Substitutions in a minibinder against the thioester hydrolase YbgC

The surface that the binder covered on the bacterial acyl-CoA thioester hydrolase YbgC had three parts: the exposed edge of a β-strand, a helix beside it, and the neighboring loops. All structures, and all gains or losses in binding, were computed rather than measured.

The target sequence was: MAEPRVFEHPVTVGPRDIDRMGHVNNVVYLRYAQDAAVAHWKAVVTGELAEALLWVARRHEIDYLKPALPGDELVARTWVGMADGATFERFVEILRPSDDRLLTKVRTLWVAVDPRSHRPRRIPEAMVRLFEEWSGSGVADGGDGG

The 68-residue starting binder was: MELIIYDEDGNEYRIILHHNPEEETARVIFENTKPFKNVEELMDLLEKNGVTFFWESTYRGEIEYKPQ

Modelled complex:
Amino acid sequence: MAEPRVFEHPVTVGPRDIDRMGHVNNVVYLRYAQDAAVAHWKAVVTGELAEALLWVARRHEIDYLKPALPGDELVARTWVGMADGATFERFVEILRPSDDRLLTKVRTLWVAVDPRSHRPRRIPEAMVRLFEEWSGSGVADGGDGG
Amino acid sequence: MELIIYDEDGNEYRIILHHNPEEETARVIFENTKPFKNVEELMDLLEKNGVTFFWESTYRGEIEYKPQ
């Protein structure tokens, strides 16, 4: 079965990311996740559709599995989950390729808002289809039919 | 462990920490009645309320709260 494509984004741990304990500050992992999400968004959505929405986060869930260390070269892998009304689920995993370690898992509930009113708005179906087409989930897979 | 902080308008921001010492992992949940535009706003709110997170080791995490 063909697996859906995920977006990969490089992350370099900078000296300002390190807390007094010698590890990446836990909230900084959310910045890494946000950067990956923004990069993925820009890769998938363009033009008037991209300008139609702003995104705000209602909920972040972070699993800290192993700490990142100064100088680590990391990769953020990200994909979207369910879109339901104004809410779009996003997953990010942060990995260290040098020793093949999963460091952090993030689930974020993003809420689409109208740029003028700042009120929640329904995510356009066309946008959901763009993410599905980019990943290959539910579009090209005739074998698994899930 | 749960910490609740408030902005100037009384919006509630909930921070939940679940520490698993046997797995040497932790889970943090940020849940807000008023959503954040970006992570920088969340970081600013935490700083203004004197909230920091520490991993004293890979075996535990904790929240430090120093009210202003």
């Amino acid at each position: 079965m063909a697996e859906p494509r995920v977006f990969e984004h490089p992350v370099t741990v900078g000296p300002r990311d390190i807390d007094r304990m010698g590890h990446v500050n836990n909230v900084v992992y959310l910045r890494y996740a946000q950067d990956a999400a923004v990069a993925h968004w820009k890769a998938v959505v363009t033009g008037e559709l991209a300008e139609a929405l702003l995104w705000v986060a209602r909920r972040h869930e972070i699993d800290y599995l192993k700490p990142a260390l100064p100088g680590d070269e990391l990769v953020a892998r990200t994909w979207v989950g369910m879109a339901d009304g104004a809410t779009f689920e996003r997953f990010v995993e942060i990995l260290r390729p040098s020793d093949d370690r999963l460091l952090t898992k993030v689930r974020t509930l993003w809420v689409a808002v109208d740029p003028r009113s700042h009120r929640p708005r329904r995510i356009p179906e066309a946008m959901v289809r763009l993410f599905e087409e980019w990943s290959g989930s539910g579009v090209a897979d005739g074998g698994d039919g899930g | 462990m749960e910490l609740i902080i408030y902005d100037e308008d009384g919006n509630e921001y909930r921070i939940i920490l679940h520490h698993n010492p046997e797995e040497e992992t932790a889970r943090v949940i940020f849940e807000n009645t008023k959503p954040f535009k970006n992570v920088e706003e969340l970081m600013d709110l935490l700083e203004k309320n004197g909230v920091t997170f520490f991993w004293e080791s890979t075996y535990r995490g904790e929240i430090e709260y120093k009210p202003q």

The binder's third strand paired with the target's edge through backbone hydrogen bonds to Arg58, His60, Ile62 and Tyr64. Its first helix lay against target Val27, Leu30, Arg31 and Gln34, while binder residues 53 to 55 reached the area around target Met21 and Asn26. Each mutant was made from, and compared with, the best design so far, called the reference.

The first mutant was Ile29Trp + Phe54Glu. Binder Ile29, on the pairing strand, had rested against target Arg59 and Glu61, and binder Phe54, in a loop, against target Arg20 and Met21. The pair was predicted to make the binder bind far worse. Trp29 kept the same neighbors, but binder Arg27 lost its salt bridge to target Glu61. Glu54 lay against target Asp19, where like charges may have repelled. Either substitution could have been responsible.

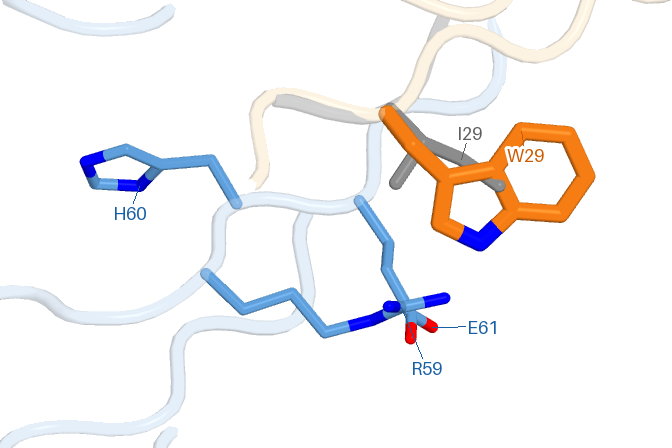
Ile29Trp is shown with the old side chain in gray, the new one in orange, and target Arg59, His60 and Glu61 in blue. Only one of the repeated predictions is pictured each time, with dashes for its possible hydrogen bonds; only those that persist from model to model count as bonds in the text.

Phe54Thr replaced the same ring beside target Arg20 and Met21 with a small polar group. Carrying it, the modelled complex appeared more stable, and this mutant became the reference. Thr54 still touched Met21, and its backbone hydrogen-bonded to target Asn26. Binder Glu56 and Thr58 gained hydrogen bonds to target His23 and Asn26, respectively. A small, uncharged residue probably let this whole segment settle against the target.

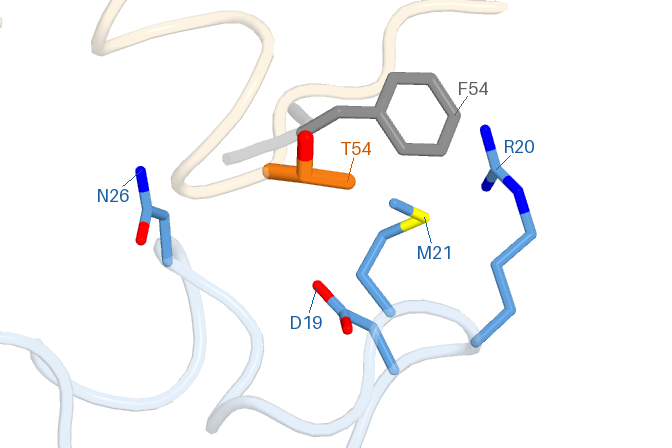
Phe54Thr is shown with target Asp19, Arg20, Met21 and Asn26.

Asn38Ser changed the loop residue just before the binder's first helix, which only grazed target Gln34. At a glance, the prediction seemed binding-neutral, and the reference was kept. Serine made the same marginal contact. Both side chains are good at capping the start of a helix, which may explain why they were interchangeable.

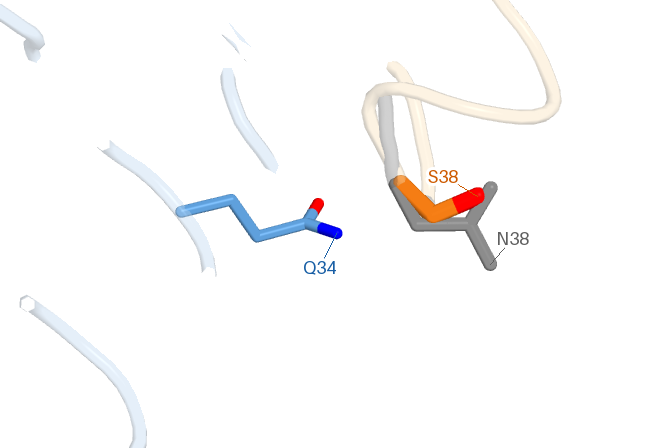
Asn38Ser is shown beside target Gln34.

Val28Leu + Asn32Leu altered two residues of the pairing strand. Binder Val28 had bonded to the backbone of target Ile62 and leaned on Tyr64, while binder Asn32 had bonded to the backbone of target Arg58. It seemed that the pair left predicted affinity far lower. The binder could no longer be placed reliably, so no new contacts could be read. The leucines may have crowded the strand pairing, though their effects were not separated.

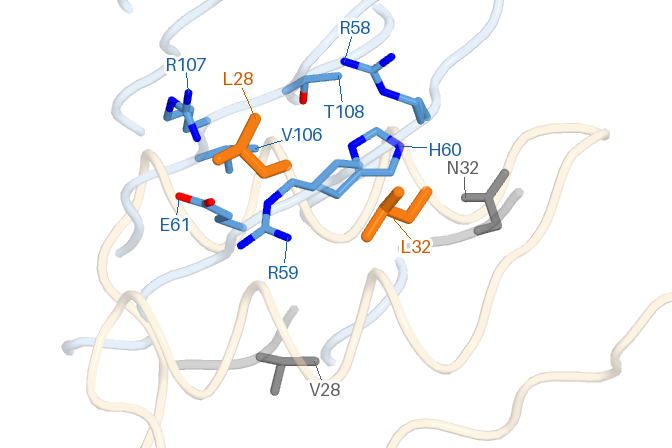
Val28Leu + Asn32Leu is overlaid on the reference pose near target Arg58, Arg59, His60 and Glu61.

Asn38Val returned to the binder position that brushed target Gln34. Taken on its own, it appeared to disfavor binding strongly in the prediction, and no dependable bound arrangement emerged. So faint a contact could hardly explain this. Since serine was tolerated, the likelier cause lay within the binder, where branched, nonpolar valine would make a poor helix cap.

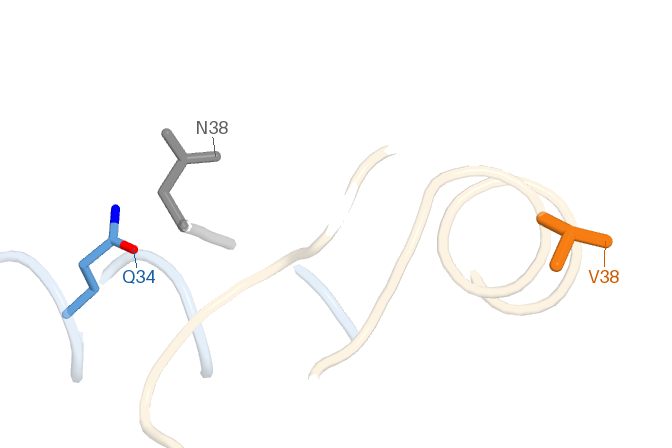
Asn38Val is overlaid on the reference pose beside target Gln34.

Asn32Gln added one methylene to the binder residue that paired with the backbone of target Arg58. With it, the design was expected to rank far below the reference as a binder. Its position on the target became uncertain. Because the amide was retained, the result suggested that this end of the strand was sensitive to side-chain length or backbone shape.

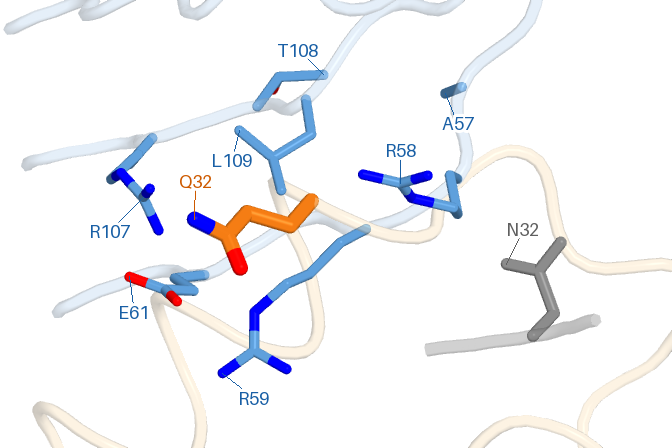
Asn32Gln is overlaid on the reference pose near target Ala57, Arg58 and Arg59.

In Val28Asp + Phe36Ile, the binder's valine had paired with target Ile62 and touched Tyr64, and its loop phenylalanine had made a backbone hydrogen bond with target Ala57. The combination was predicted to make binding much worse, and it gave no trustworthy placement. Putting a charge in the nonpolar setting of position 28 was a plausible cost, but losing the ring at 36 could also have mattered.

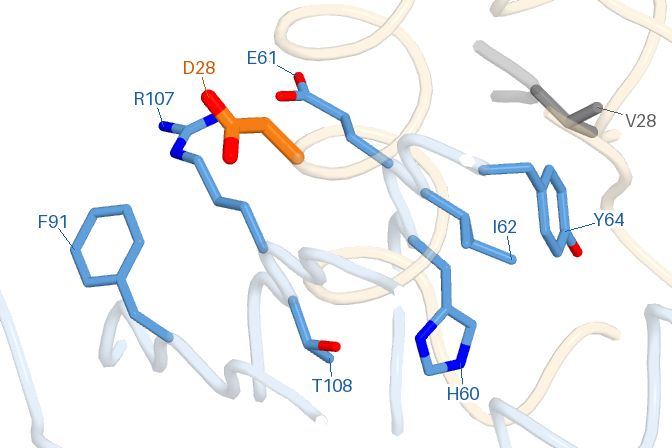
Val28Asp is overlaid on the reference pose near target His60, Ile62 and Tyr64.

Glu40Trp replaced a residue of the binder's first helix that hydrogen-bonded to target Gln34. Carrying it, the computed complex appeared less stable than the reference. The tryptophan lay against target Arg31, and binder Asn32 gained a hydrogen bond to the backbone of target Arg58. Apparently these additions did not repay the lost polar contact.

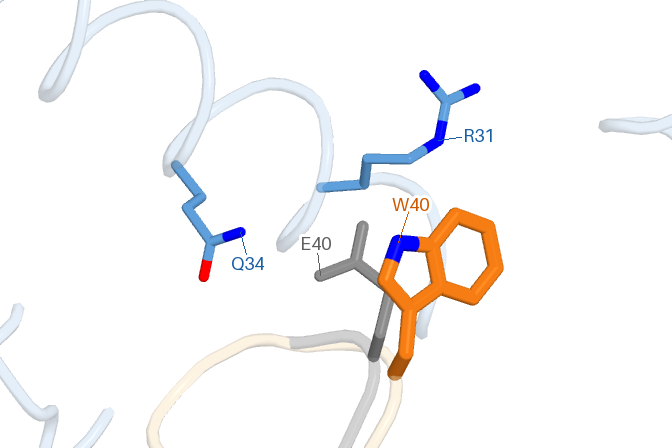
Glu40Trp is shown with target Arg31 and Gln34.

Trp55Tyr, in the binder's second helix, shrank a ring that spread over target His23, Tyr64, Leu65, Lys66 and Pro67. On a quick reading, the prediction seemed neutral for binding, and tryptophan was retained. Tyrosine reached only His23 and Pro67, while binder Phe53 and Thr54 lost packing against target Asn26, Val27 and Met21. The thinner contacts did not explain the unchanged outcome, although one aromatic ring may have sufficed here.

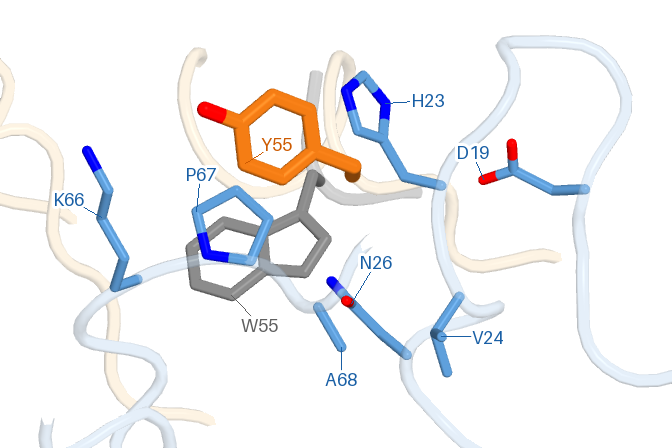
Trp55Tyr is shown with target His23, Asn26, Lys66 and Pro67.

Phe30Arg changed the middle of the pairing strand, where the binder's ring nestled among target Leu30, His60 and Ile62 and its backbone bonded to His60. The substitution seemed to leave computed affinity much lower, with no clear binding position. This largely nonpolar patch probably offered little compensation for stripping water from a charged group.

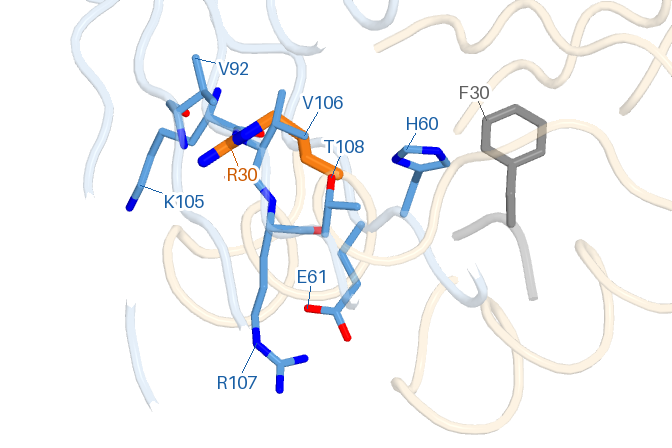
Phe30Arg is overlaid on the reference pose near target His60, Glu61 and Arg107.

Val39Phe + Glu40Thr altered the binder's first helix. Val39 had touched target Leu30, Arg31 and Gln34, and Glu40 had hydrogen-bonded to that glutamine. Taken together, the substitutions appeared to disfavor binding in the model. Phe39 kept a backbone bond to Gln34 and extended to target Val27 and Val28, but Thr40 made no lasting contact. As with Glu40Trp, losing the glutamate's bond may have outweighed new packing, though the larger ring could have contributed.

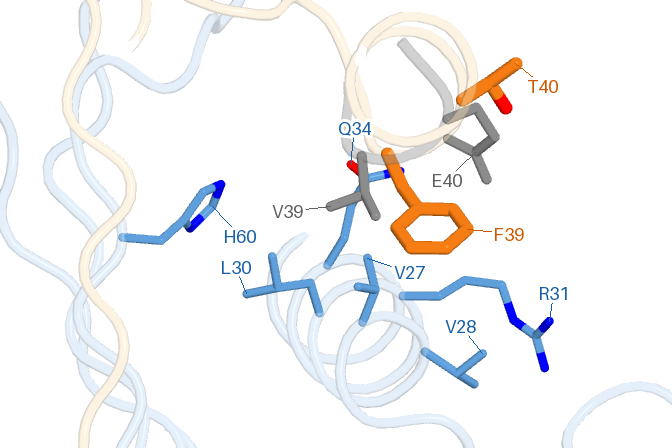
Val39Phe + Glu40Thr is shown with target Val27, Val28, Leu30, Arg31 and Gln34.

Trp55Gln + Thr58Asp replaced the binder's broad ring over target His23 and Tyr64 through Pro67, along with the threonine bonded to target Asn26. With both, the design likely ranked below the reference in predicted binding. Gln55 only skimmed the surface, Asp58 found no steady partner, and binder Glu56 lost its bond to target His23. Given the tolerance for tyrosine, loss of the aromatic ring was a reasonable suspect, as was the added charge.

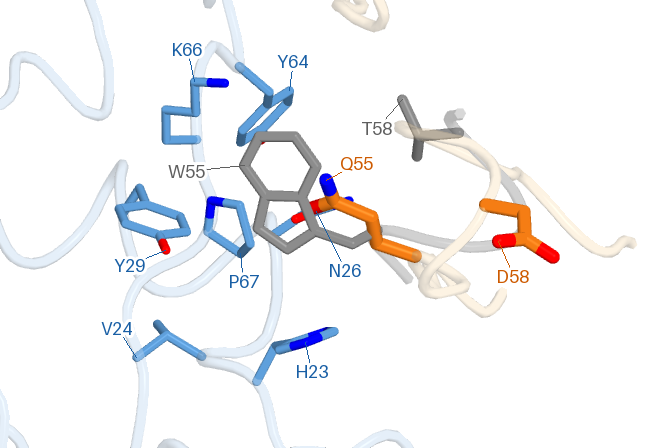
Trp55Gln + Thr58Asp is shown with target His23, Asn26, Tyr64 and Pro67.

Phe53Leu + Tyr59Met changed a binder loop residue lying against target Asn26, Val27 and Tyr64, and a second-helix residue with no consistent target contact. The pair was predicted to make the binder bind far better, and both were carried into the new reference. Leu53 stayed against Val27 and formed a backbone-to-backbone hydrogen bond with Asn26, while Met59 lightly touched Tyr64. A smaller hydrophobic residue may have let the loop backbone approach, but neither substitution was tested alone.

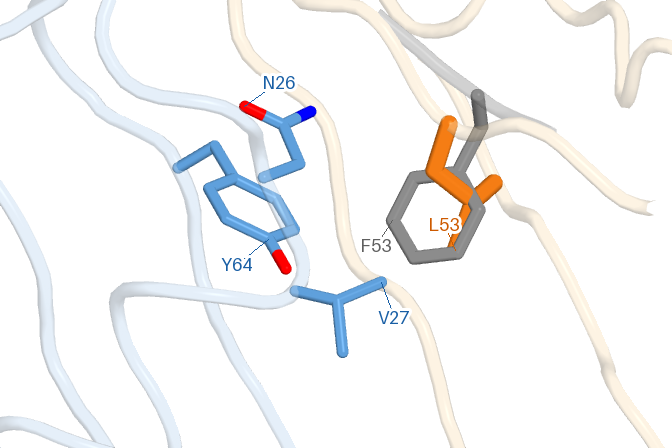
Phe53Leu is shown with target Asn26, Val27 and Tyr64.

Asn32Gly removed the side chain from the binder residue paired with target Arg58. Carrying it, the predicted complex appeared more stable, so this mutant became the reference. Glycine barely met Arg58, but binder Phe36 now packed against target Ala57, and binder Glu56 no longer sat close to the like charge of target Asp19. Considering the glutamine and leucine mutants too, a small, flexible residue probably eased the turn from strand into loop.

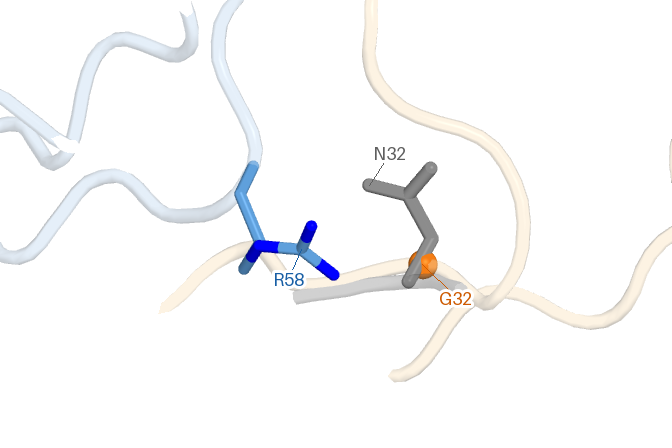
Asn32Gly is shown beside target Arg58.

Thr58Leu took away the binder hydroxyl that bonded to target Asn26. At first pass, the computed effect on binding seemed neutral, and threonine stayed. Leucine packed against target Asn26 and Tyr64, and the backbone of binder Leu53 switched its bond from the backbone of Asn26 to the side chain. Nonpolar contact seemingly made up for the lost hydrogen bond.

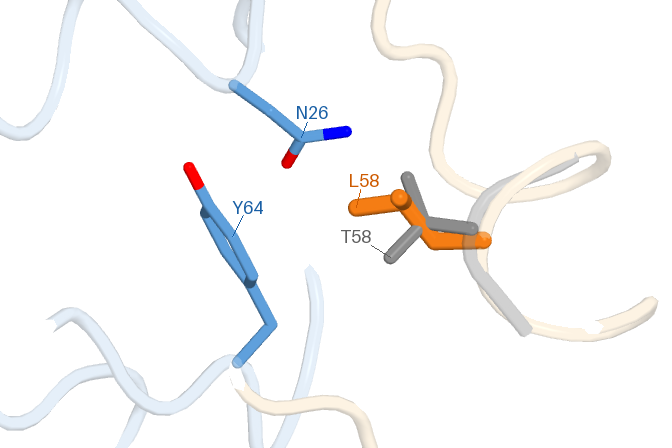
Thr58Leu is shown with target Asn26 and Tyr64.

In Ala26Ile + Leu53Asp, the binder's strand alanine had paired with the backbone of target Tyr64, and its loop leucine had bonded to target Asn26 and touched Val27. It seemed that the pair left expected affinity far lower. Ile26 kept its backbone bond, whereas Asp53 merely brushed target Asn25 and Asn26. Binder Thr54 and Thr58 gained some packing, but binder Glu56 again approached the negative charge of target Asp19. The contacts pointed toward position 53 without clearing the isoleucine.

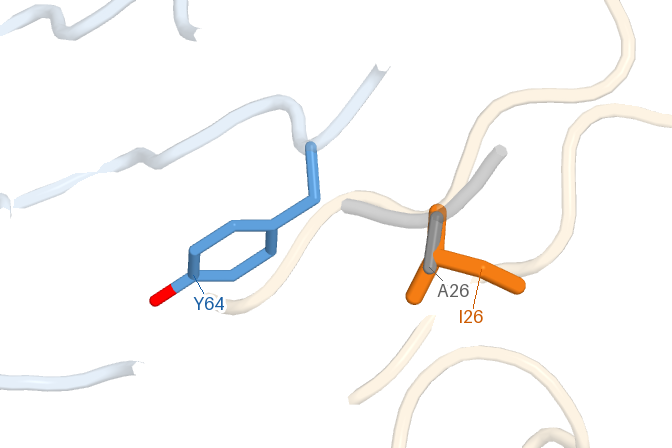
Ala26Ile is shown beside target Tyr64.

Phe30Arg was then made in the updated reference, again replacing the ring among target Leu30, His60 and Ile62. On its own, it appeared to disfavor modelled binding strongly. This time contacts could be read: arginine kept the backbone pairing and both touched and hydrogen-bonded to His60, but it left Leu30 and Ile62. Binder Phe36 also lost its packing against target Ala57. An extra polar bond was apparently a poor exchange for hydrophobic burial.

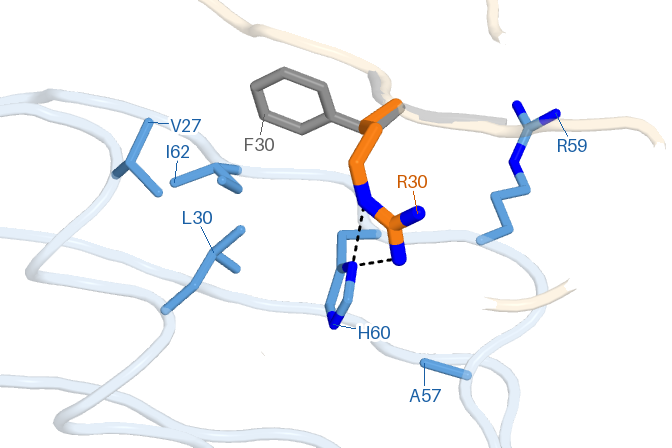
Phe30Arg is shown with target Leu30, Ala57, His60 and Ile62.

Leu42Gln changed a residue in the binder's first helix that made only glancing contact with target Leu30 and His60. With it, the design likely ranked below the reference in predicted binding. Glutamine made the same light contacts, and binder Thr54 gained one with target Asp19, so the interface offered no clear explanation. Leucine may have helped hold the helix against the binder's own core.

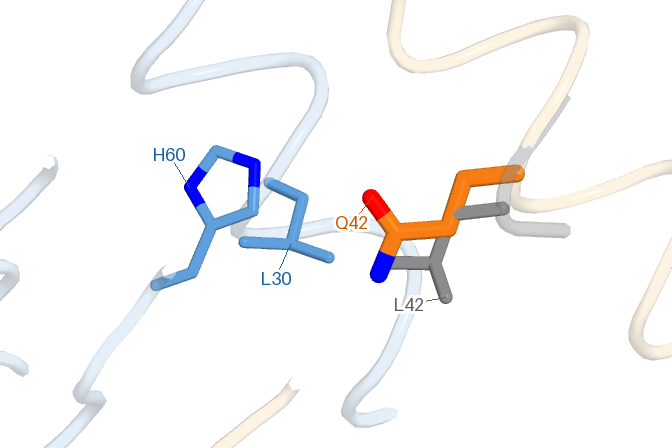
Leu42Gln is shown with target Leu30 and His60.

The best design overall carried Asn32Gly + Phe53Leu + Phe54Thr + Tyr59Met. It had a confidently modelled interface and was predicted to bind far better than the start.

Its sequence was: MELIIYDEDGNEYRIILHHNPEEETARVIFEGTKPFKNVEELMDLLEKNGVTLTWESTMRGEIEYKPQ

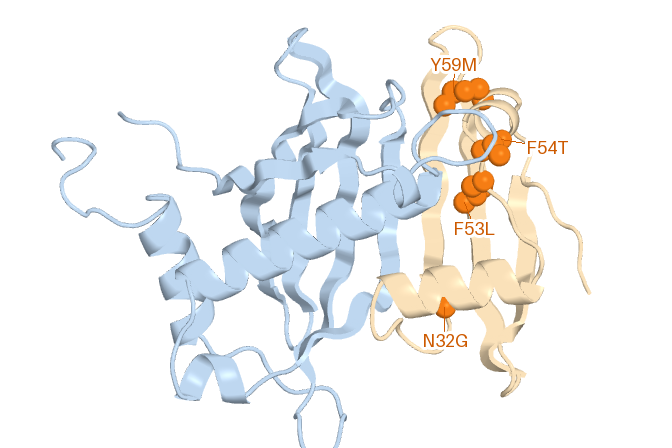
The whole final complex is shown with the target in pale blue, the binder in pale orange, and the side chains that differ from the start as orange spheres.

The predictions favored a binder strand that paired with the target's edge from His60 to Tyr64. Along it, binder Val28 and Phe30 supplied nonpolar packing, while binder Arg27 and Glu31 formed salt bridges with target Asp63 and Arg59. Glycine was preferred at binder position 32, and asparagine or serine at 38. In the binder's first helix, the favored set was valine at 39, leucine at 42, and glutamate at 40 to bond with target Gln34.

Near target Asn26 and Val27, the predictions favored binder Leu53, tested together with Met59, plus a small uncharged residue at 54 and an aromatic one at 55. Binder position 58 accepted threonine or leucine. The predictions argued against arginine at binder position 30, longer side chains at 32, valine at 38 and a polar residue at 42. Less certainly, because the evidence came from double mutants, they also argued against acidic residues at 28, 53, 54 and 58.